Side-chain chemistry of a nanobody interface with a bacterial zinc-binding protein

The site on this bacterial zinc-binding protein posed a problem of mixed chemistry. Its helices offered leucine, methionine and alanine to be covered, but a lysine and an aspartate lay alongside, and burying charged or polar groups is costly unless they find partners. All structures and outcomes below were computed, and no effect on binding has been checked by experiment.

Target sequence: MSEKKSCCCSAAPKLLFACSGGADVGALADQVARKLTADGVAKMFCLAGIGGRVSGILKTTEAASKIVAIDGCPLNCARKSLEEAGFTDFGHVQLADLGFKKGESPVTEERVMTAAMAVAPHFANLS

Starting nanobody: QVQLQESGGGLVQAGGSLRLSCTYSGQTEYLTAIGWFRQAPGKERETVATITFYRSSTQYADAVKGRFTISRDNAKDTVYLEMNSLKPEDTAVYYCASMRVRDGKLVPENWGQGTQVTVSS

Folding the sequences together gives this model.
């Protein structure tokens, strides 16, 4: 069976997955995830690795203490990618629900900050 | 729902100081920010200051910049408004409100009952 290298105090990672789609709201989702990573709130992880079933990505995601998916539009590509890979316990933020409309929401510092304010609280409620 | 309770209001002379407290409770798991607002008799309620829980970013109305400071104490679930160099035009009922992102903007959602601040000349 497995060798145990654990320190009993190891913290599981907090992970973000952004759709990073081609539309302005997809770019916004991407930039929000990167901003929250830079600020130490969570770590943006590879959604493409979830879709491709990359074993290291799946294992890290299985070990996460919190997972949040950020989708720019109602197609919910990030949410669906995680669900198809078997993940069911994660937070979800769709930027359209916050009022960011596709085609009318070019990436700006203000919009990234505003969306980040709505996403960050999902990581404060670790159980 | 988030519940909010203000305290610390009162009567103070011009040039004086007060500290208002806003204690919040309830469904706070997605609380984005707390704002202080004020309403003078016959006027519309206006934003005074806001503080986000993400990065504790603050913003102030021009009329209070340099005189008022908003801050938070997570251990006590409390947000403060330190008011210095008070002027008679600061006289108002002060409200705290929980805030969330809606329509691409940070907007108030739940309100406290308010606390009266009166600044005598």
């Amino acid at each position: 069976m497995s060798e145990k290298k654990s320190c009993c105090c190891s913290a599981a990672p907090k992970l973000l997955f952004a759709c990073s789609g081609g539309a302005d709201v997809g770019a916004l989702a991407d930039q929000v995830a990167r901003k929250l990573t830079a600020d130490g709130v969570a770590k943006m992880f590879c959604l493409a690795g979830i879709g491709g079933r990359v074993s290291g990505i799946l294992k890290t995601t299985e070990a996460a203490s919190k997972i949040v998916a950020i989708d720019g539009c109602p197609l919910n590509c990030a949410r669906k990618s995680l669900e198809e890979a078997g993940f069911t316990d994660f937070g979800h933020v769709q930027l359209a629900d916050l009022g960011f409309k596709k085609g009318e929401s070019p990436v700006t510092e203000e919009r990234v900050m505003t969306a980040a304010m709505a996403v960050a609280p999902h990581f404060a409620n670790l159980s | 729902q988030v519940q909010l309770q203000e305290s610390g209001g009162g009567l103070v002379q011009a040039g004086g100081s007060l500290r208002l407290s806003c204690t919040y409770s309830g469904q706070t798991e997605y609380l984005t920010a707390i704002g202080w607002f004020r309403q003078a008799p016959g006027k519309e309620r206006e934003t005074v200051a806001t503080i986000t829980f993400y990065r504790s970013s603050t913003q102030y109305a021009d009329a209070v910049k340099g005189r008022f400071t908003i801050s938070r104490d997570n251990a006590k679930d409390t947000v403060y408004l330190e008011m210095n160099s008070l002027k008679p035009e600061d006289t108002a009922v002060y409200y705290c409100a929980s805030m969330r992102v809606r329509d691409g903007k940070l907007v108030p959602e739940n309100w406290g009952q308010g606390t009266q601040v009166t600044v005598s000349s």

Residues are numbered sequentially along each chain, not by an antibody convention. Each design was made from the current lead, initially the starting nanobody, and compared with it.

Design 1. The Tyr54→Ser variant was thought to leave the binder far less able to bind the target. In CDR2, Tyr54 had rested against target Lys35, Leu36, Val41, Met113, Ala116, Met117 and Ala120 while hydrogen bonding to Asp39. The variant could not be placed reliably. Serine kept a hydroxyl, but presumably had neither the reach nor the nonpolar surface of the ring.

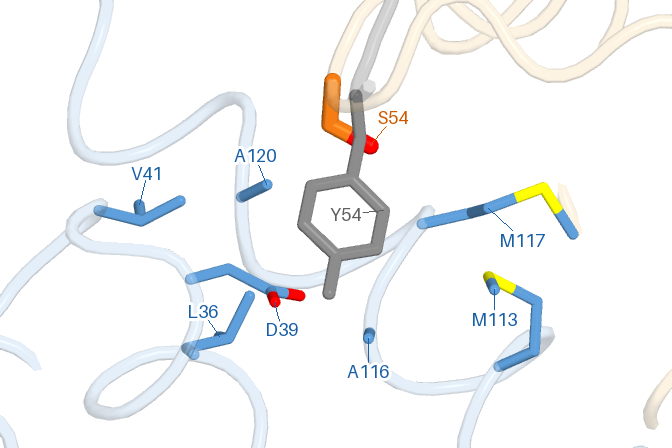
Tyr54→Ser is overlaid on the lead's pose near target Leu36, Asp39 and Met117, with the old side chain gray, the new one orange and target residues blue. Here and below, any dashes link polar atoms that lie close in one sampled model; the description keeps to bonds found in a majority of the models.

Design 2. Predicted affinity after Val101→Trp stood far below that of the current lead. This CDR3 valine had nestled against target Leu98, Thr114 and Ala118. No dependable binding arrangement emerged with tryptophan, whose indole may have been too large for the space.

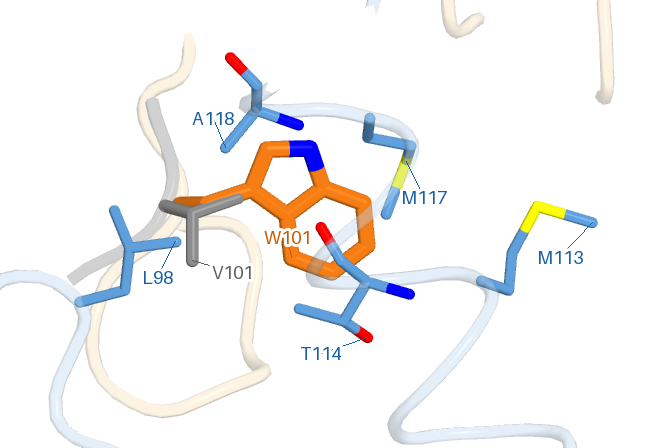
Val101→Trp is superimposed on the lead's pose beside target Leu98, Thr114 and Ala118.

Design 3. Against the current lead, Glu29→Lys/Thr32→Asp lost on predicted affinity. In CDR1, Glu29 had only grazed target Pro121 and Asn125, whereas Thr32 lay against Met117. The variant's placement was uncertain. A carboxylate beside methionine could be costly, but the charge reversal at position 29 might also have contributed.

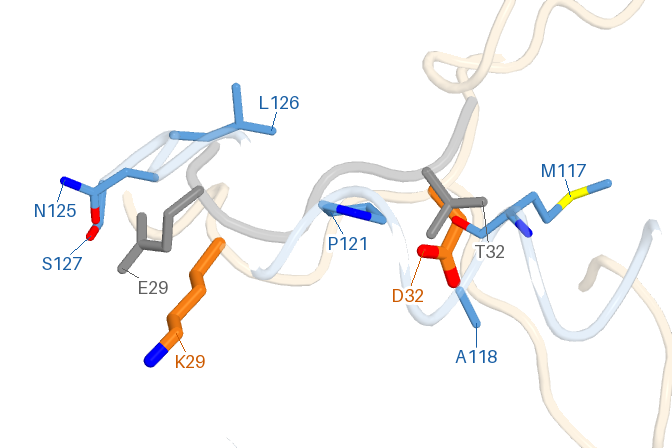
Glu29→Lys/Thr32→Asp is shown with target Met117, Pro121 and Asn125.

Design 4. Per the model, Tyr54→Thr probably impaired recognition of the target severely, and no reliable complex was obtained. Threonine offered a methyl group more than serine, yet it too seemed too short to span the surface from target Leu36 to Ala120 and reach Asp39.

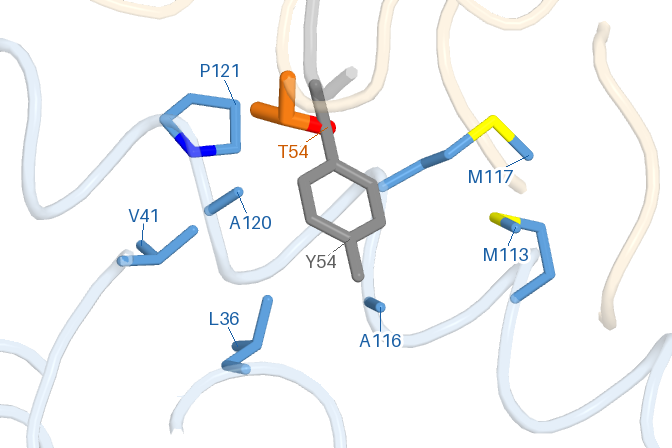
Tyr54→Thr is overlaid on the lead's pose near target Leu36, Val41 and Met117.

Design 5. Tyr54→Leu/Asp103→Gln in the binder was expected to lower affinity sharply. Asp103, in CDR3, had formed a backbone-to-backbone hydrogen bond with target Leu98, which glutamine could in principle retain. Leucine was nonpolar but lacked tyrosine's flat ring and its hydroxyl for target Asp39. That made position 54 the likelier cause, although the replacements were not separated and the variant's position remained unresolved.

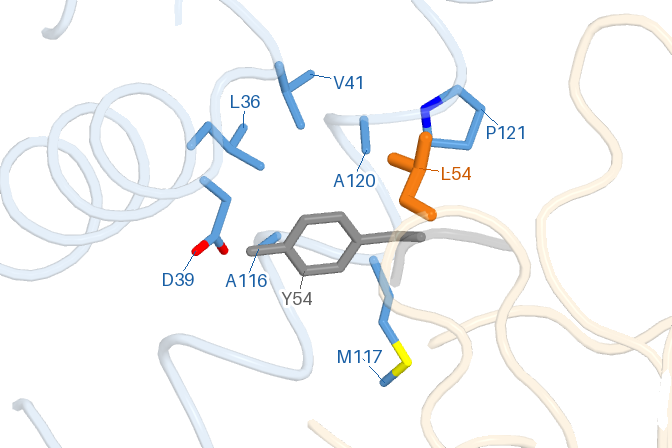
Tyr54→Leu is laid onto the lead's pose among target Leu36, Asp39 and Met117.

Design 6. The Val101→Ser variant was thought to leave the binder much less able to bind, and it found no convincing fit. Serine put a small polar group where valine had covered target Leu98, Thr114 and Ala118. Together with the tryptophan result, this suggested a need for moderate, nonpolar bulk.

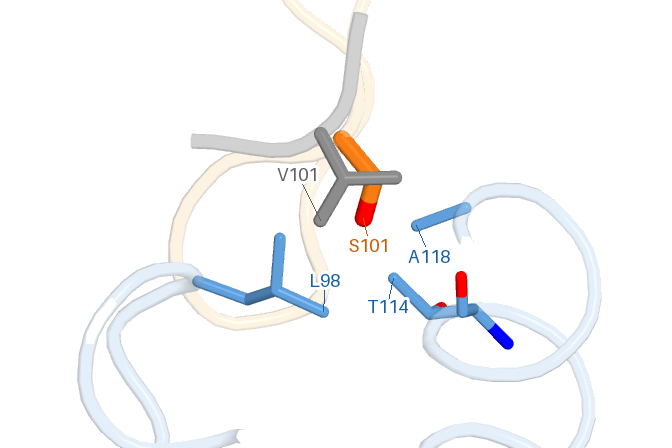
Val101→Ser is superimposed on the lead's pose with target Leu98, Thr114 and Ala118.

Design 7. Modelled affinity after Arg55→His/Arg102→Ser stood below that of the current lead. Arg55, in CDR2, had formed a salt bridge with target Asp39 despite the nearby positive charge of Lys35; Arg102, in CDR3, had merely brushed Leu98. Shorter and mostly neutral, histidine would be a poor salt-bridge partner. Without a trustworthy complex or separate replacements, that explanation remained tentative.

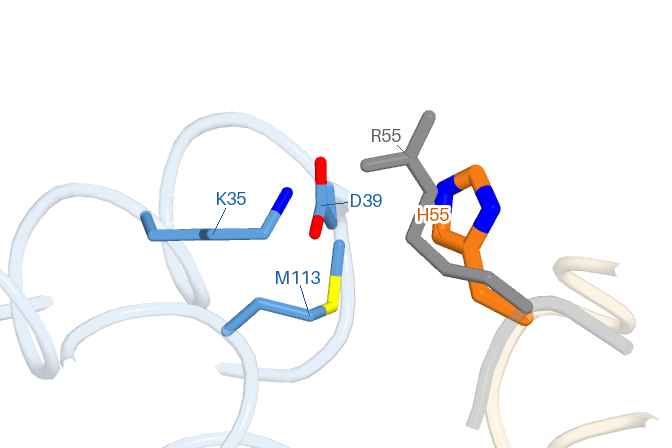
Arg55→His is shown near target Lys35, Asp39 and Met113.

Design 8. Against the current lead, Tyr30→Phe/Arg55→Lys lost on computed affinity. Tyr30, in CDR1, had leaned on target His122. Phenylalanine preserved the ring and lysine preserved the charge that paired with target Asp39, yet the variant could not be positioned with confidence. The contacts did not explain why such conservative replacements fared poorly.

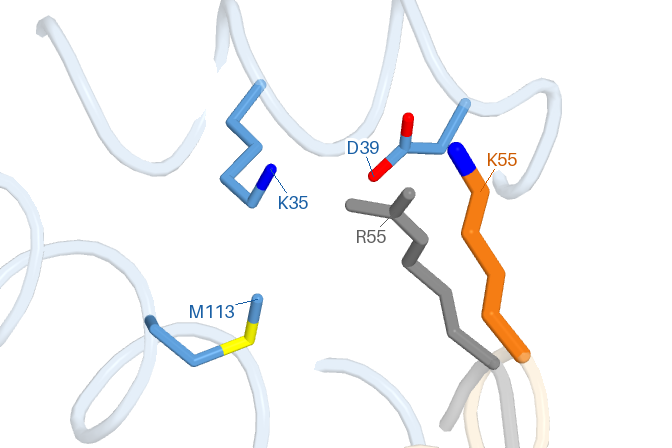
Arg55→Lys is overlaid on the lead's pose beside target Lys35 and Asp39.

Design 9. Per the model, Leu31→Gly/Arg102→Asn probably impaired recognition greatly, leaving no credible arrangement of the complex. Binder Leu31 had made only glancing contact with target Pro121, as had Arg102 with Leu98, so lost contacts hardly accounted for the result. Glycine may have loosened CDR1, or position 102 may have needed its positive charge.

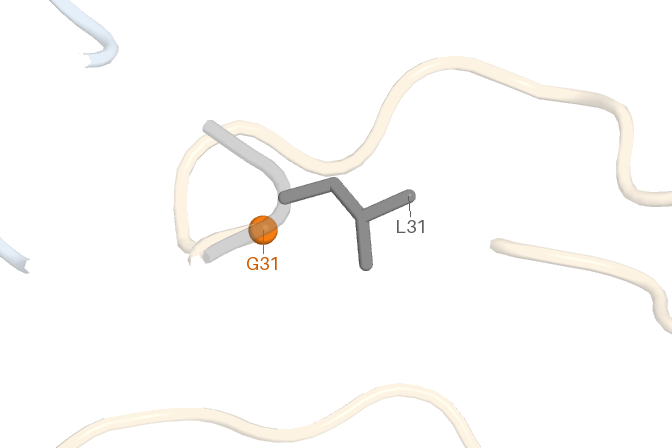
Leu31→Gly is laid onto the lead's pose, with no target residue close enough to draw.

Design 10. Thr52→Ile/Arg55→Lys in the binder was expected to raise affinity, and this design became the current lead. In CDR2, isoleucine lay against target Met117 as threonine had, plausibly giving it a better nonpolar partner. Lysine retained the salt bridge to target Asp39 and remained close to Lys35. Since Arg55→Lys had also appeared in design 8, its effect was unclear, and neither replacement could be credited alone.

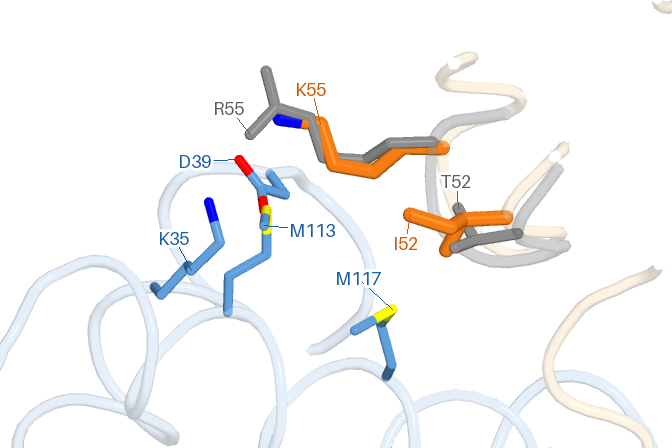
Thr52→Ile/Arg55→Lys is shown with target Lys35, Asp39 and Met117.

Design 11. The Tyr30→Gly/Gly104→Ala/Glu109→Asp variant was thought to leave the binder better able to bind, and all three replacements were carried forward. In CDR3, Ala104 kept glycine's backbone hydrogen bond to target Leu98 and added contact with Phe100, a possible source of the gain. Gly30 gave up tyrosine's hold on target Pro121 and His122, only skimming Pro121 and Asn125, so that ring appeared dispensable. Position 109 had no consistent target contact before or after.

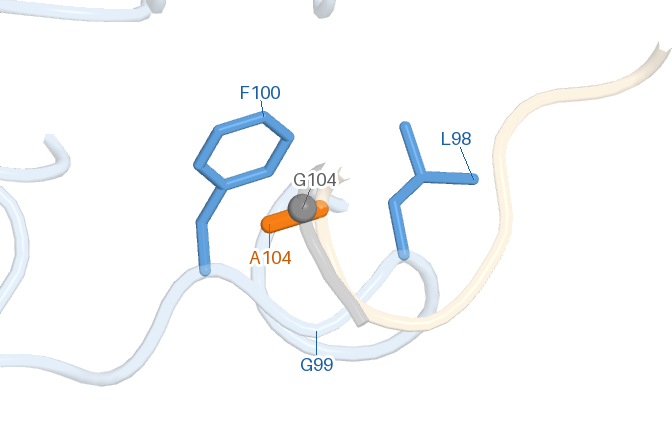
Gly104→Ala is shown beside target Leu98, Gly99 and Phe100.

Design 12. Predicted affinity after Leu106→Arg stood far below that of the current lead, with no well-defined complex. This CDR3 leucine had touched target Met117 in the starting nanobody but made no persistent contact in the lead, so a lost contact could not explain the drop. Arginine may have brought charge too near a nonpolar surface or disturbed the loop.

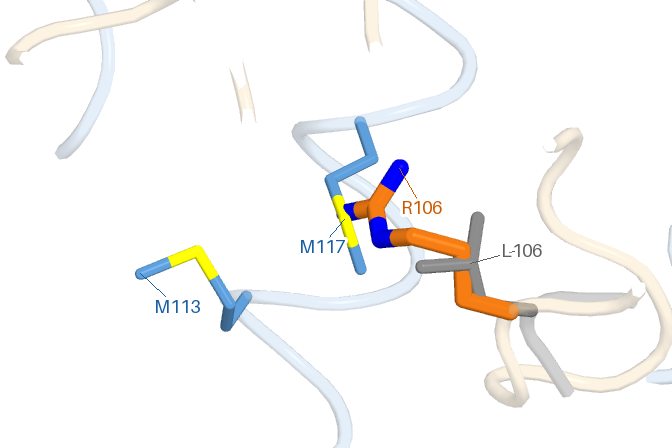
Leu106→Arg is superimposed on the lead's pose near target Met113 and Met117.

Design 13. Against the current lead, Thr32→His/Tyr54→Ala/Asp103→Gly lost heavily on predicted affinity and could not be placed securely. Alanine removed the ring that had covered target Leu36, Val41 and Met117, along with the hydroxyl for Asp39, consistent with the other losses at position 54. Histidine might also have crowded target Met117 and Pro121, which Thr32 had lightly touched, and glycine might have loosened the backbone bonded to Leu98.

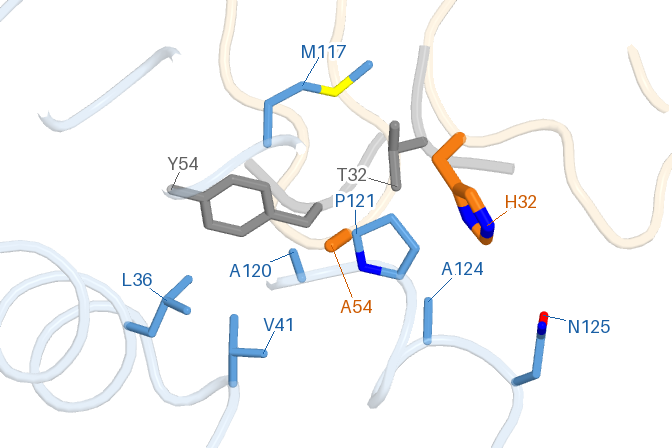
Thr32→His/Tyr54→Ala is shown with target Leu36, Val41, Met117 and Pro121.

Design 14. Per the model, Thr32→Ala probably enhanced recognition of the target, and it joined the current lead. Threonine's marginal contact with target Met117 and Pro121 gave way to firmer contact between alanine and Met117. A small nonpolar group apparently settled more closely here, which also fitted the poorer results of the designs containing aspartate or histidine.

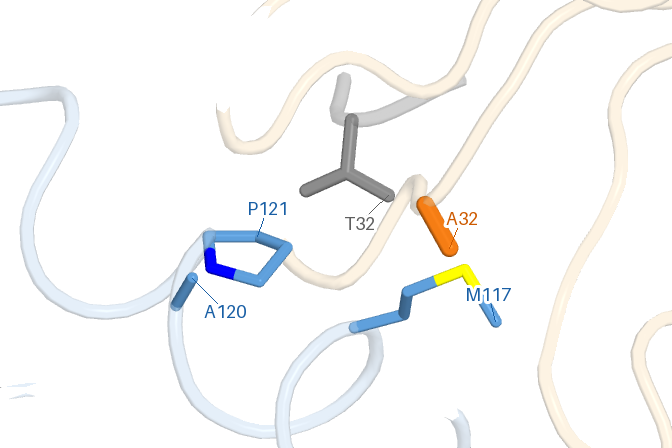
Thr32→Ala is shown beside target Met117, Ala120 and Pro121.

Design 15. Ser56→Gly/Asp103→Gly/Ala104→Gly in the binder was expected to lower affinity. Positions 103 and 104 both kept their backbone hydrogen bonds to target Leu98, but the contact with Phe100 disappeared with alanine's methyl group. Position 56, in CDR2, had no lasting target contact in either form. The lost contact and the added flexibility of the glycines were both plausible causes.

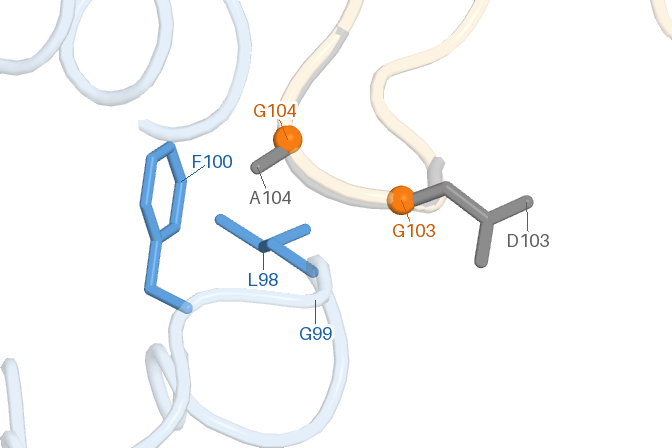
Asp103→Gly/Ala104→Gly is shown along target Leu98, Gly99 and Phe100.

Design 16. The Ser57→Thr/Arg102→Lys variant was thought to leave the binder better able to bind, and it became the current lead. In CDR2, position 57 lost its faint contact with target Met113, while Lys102 brushed Leu98 as arginine had. Elsewhere, binder Glu29 came against target His122 and hydrogen bonded to it. Binder Tyr54 lost close packing with Asp39 but kept its hydrogen bond, and Leu106 lost a contact with Met117 that it had regained. Any benefit seemed indirect, since neither replacement added a contact itself.

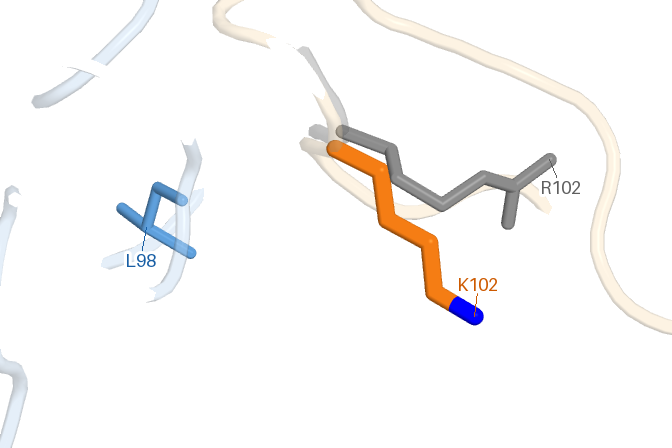
Arg102→Lys is shown next to target Leu98.

Design 16 was the best overall, carrying Tyr30→Gly/Thr32→Ala/Thr52→Ile/Arg55→Lys/Ser57→Thr/Arg102→Lys/Gly104→Ala/Glu109→Asp. Its predicted binding was far better than that of the starting nanobody, although confidence in the modelled interface was only moderate.

Final nanobody: QVQLQESGGGLVQAGGSLRLSCTYSGQTEGLAAIGWFRQAPGKERETVATIIFYKSTTQYADAVKGRFTISRDNAKDTVYLEMNSLKPEDTAVYYCASMRVKDAKLVPDNWGQGTQVTVSS

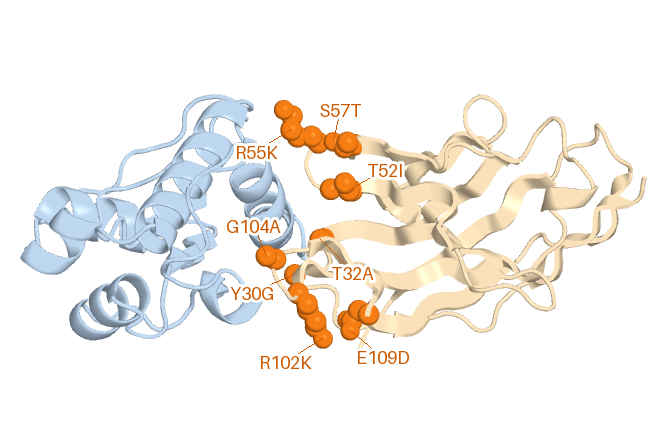
The final complex is shown with the target pale blue, the binder pale orange and side chains differing from the start as orange spheres.

For this target, the predictions favored a binder anchored by Tyr54, with its ring on the nonpolar helical surface and its hydroxyl at target Asp39, and by a compact valine at position 101 against Leu98, Thr114 and Ala118. Target Met117 was best served by nonpolar neighbors, alanine at binder position 32 and, less certainly, isoleucine at 52. The favored designs also kept a long, positive side chain at 55 for target Asp39 and backbone hydrogen bonds from 103 and 104 to Leu98, with Ala104 meeting Phe100. In the final design, binder Glu29 added a hydrogen bond to target His122.

The predictions argued against smaller side chains at 54, very bulky or small polar ones at 101, and arginine at 106. On weaker evidence from combined replacements, they also discouraged aspartate or histidine at 32, loss of positive charge at 55 or 102, and glycine at 31, 103 or 104.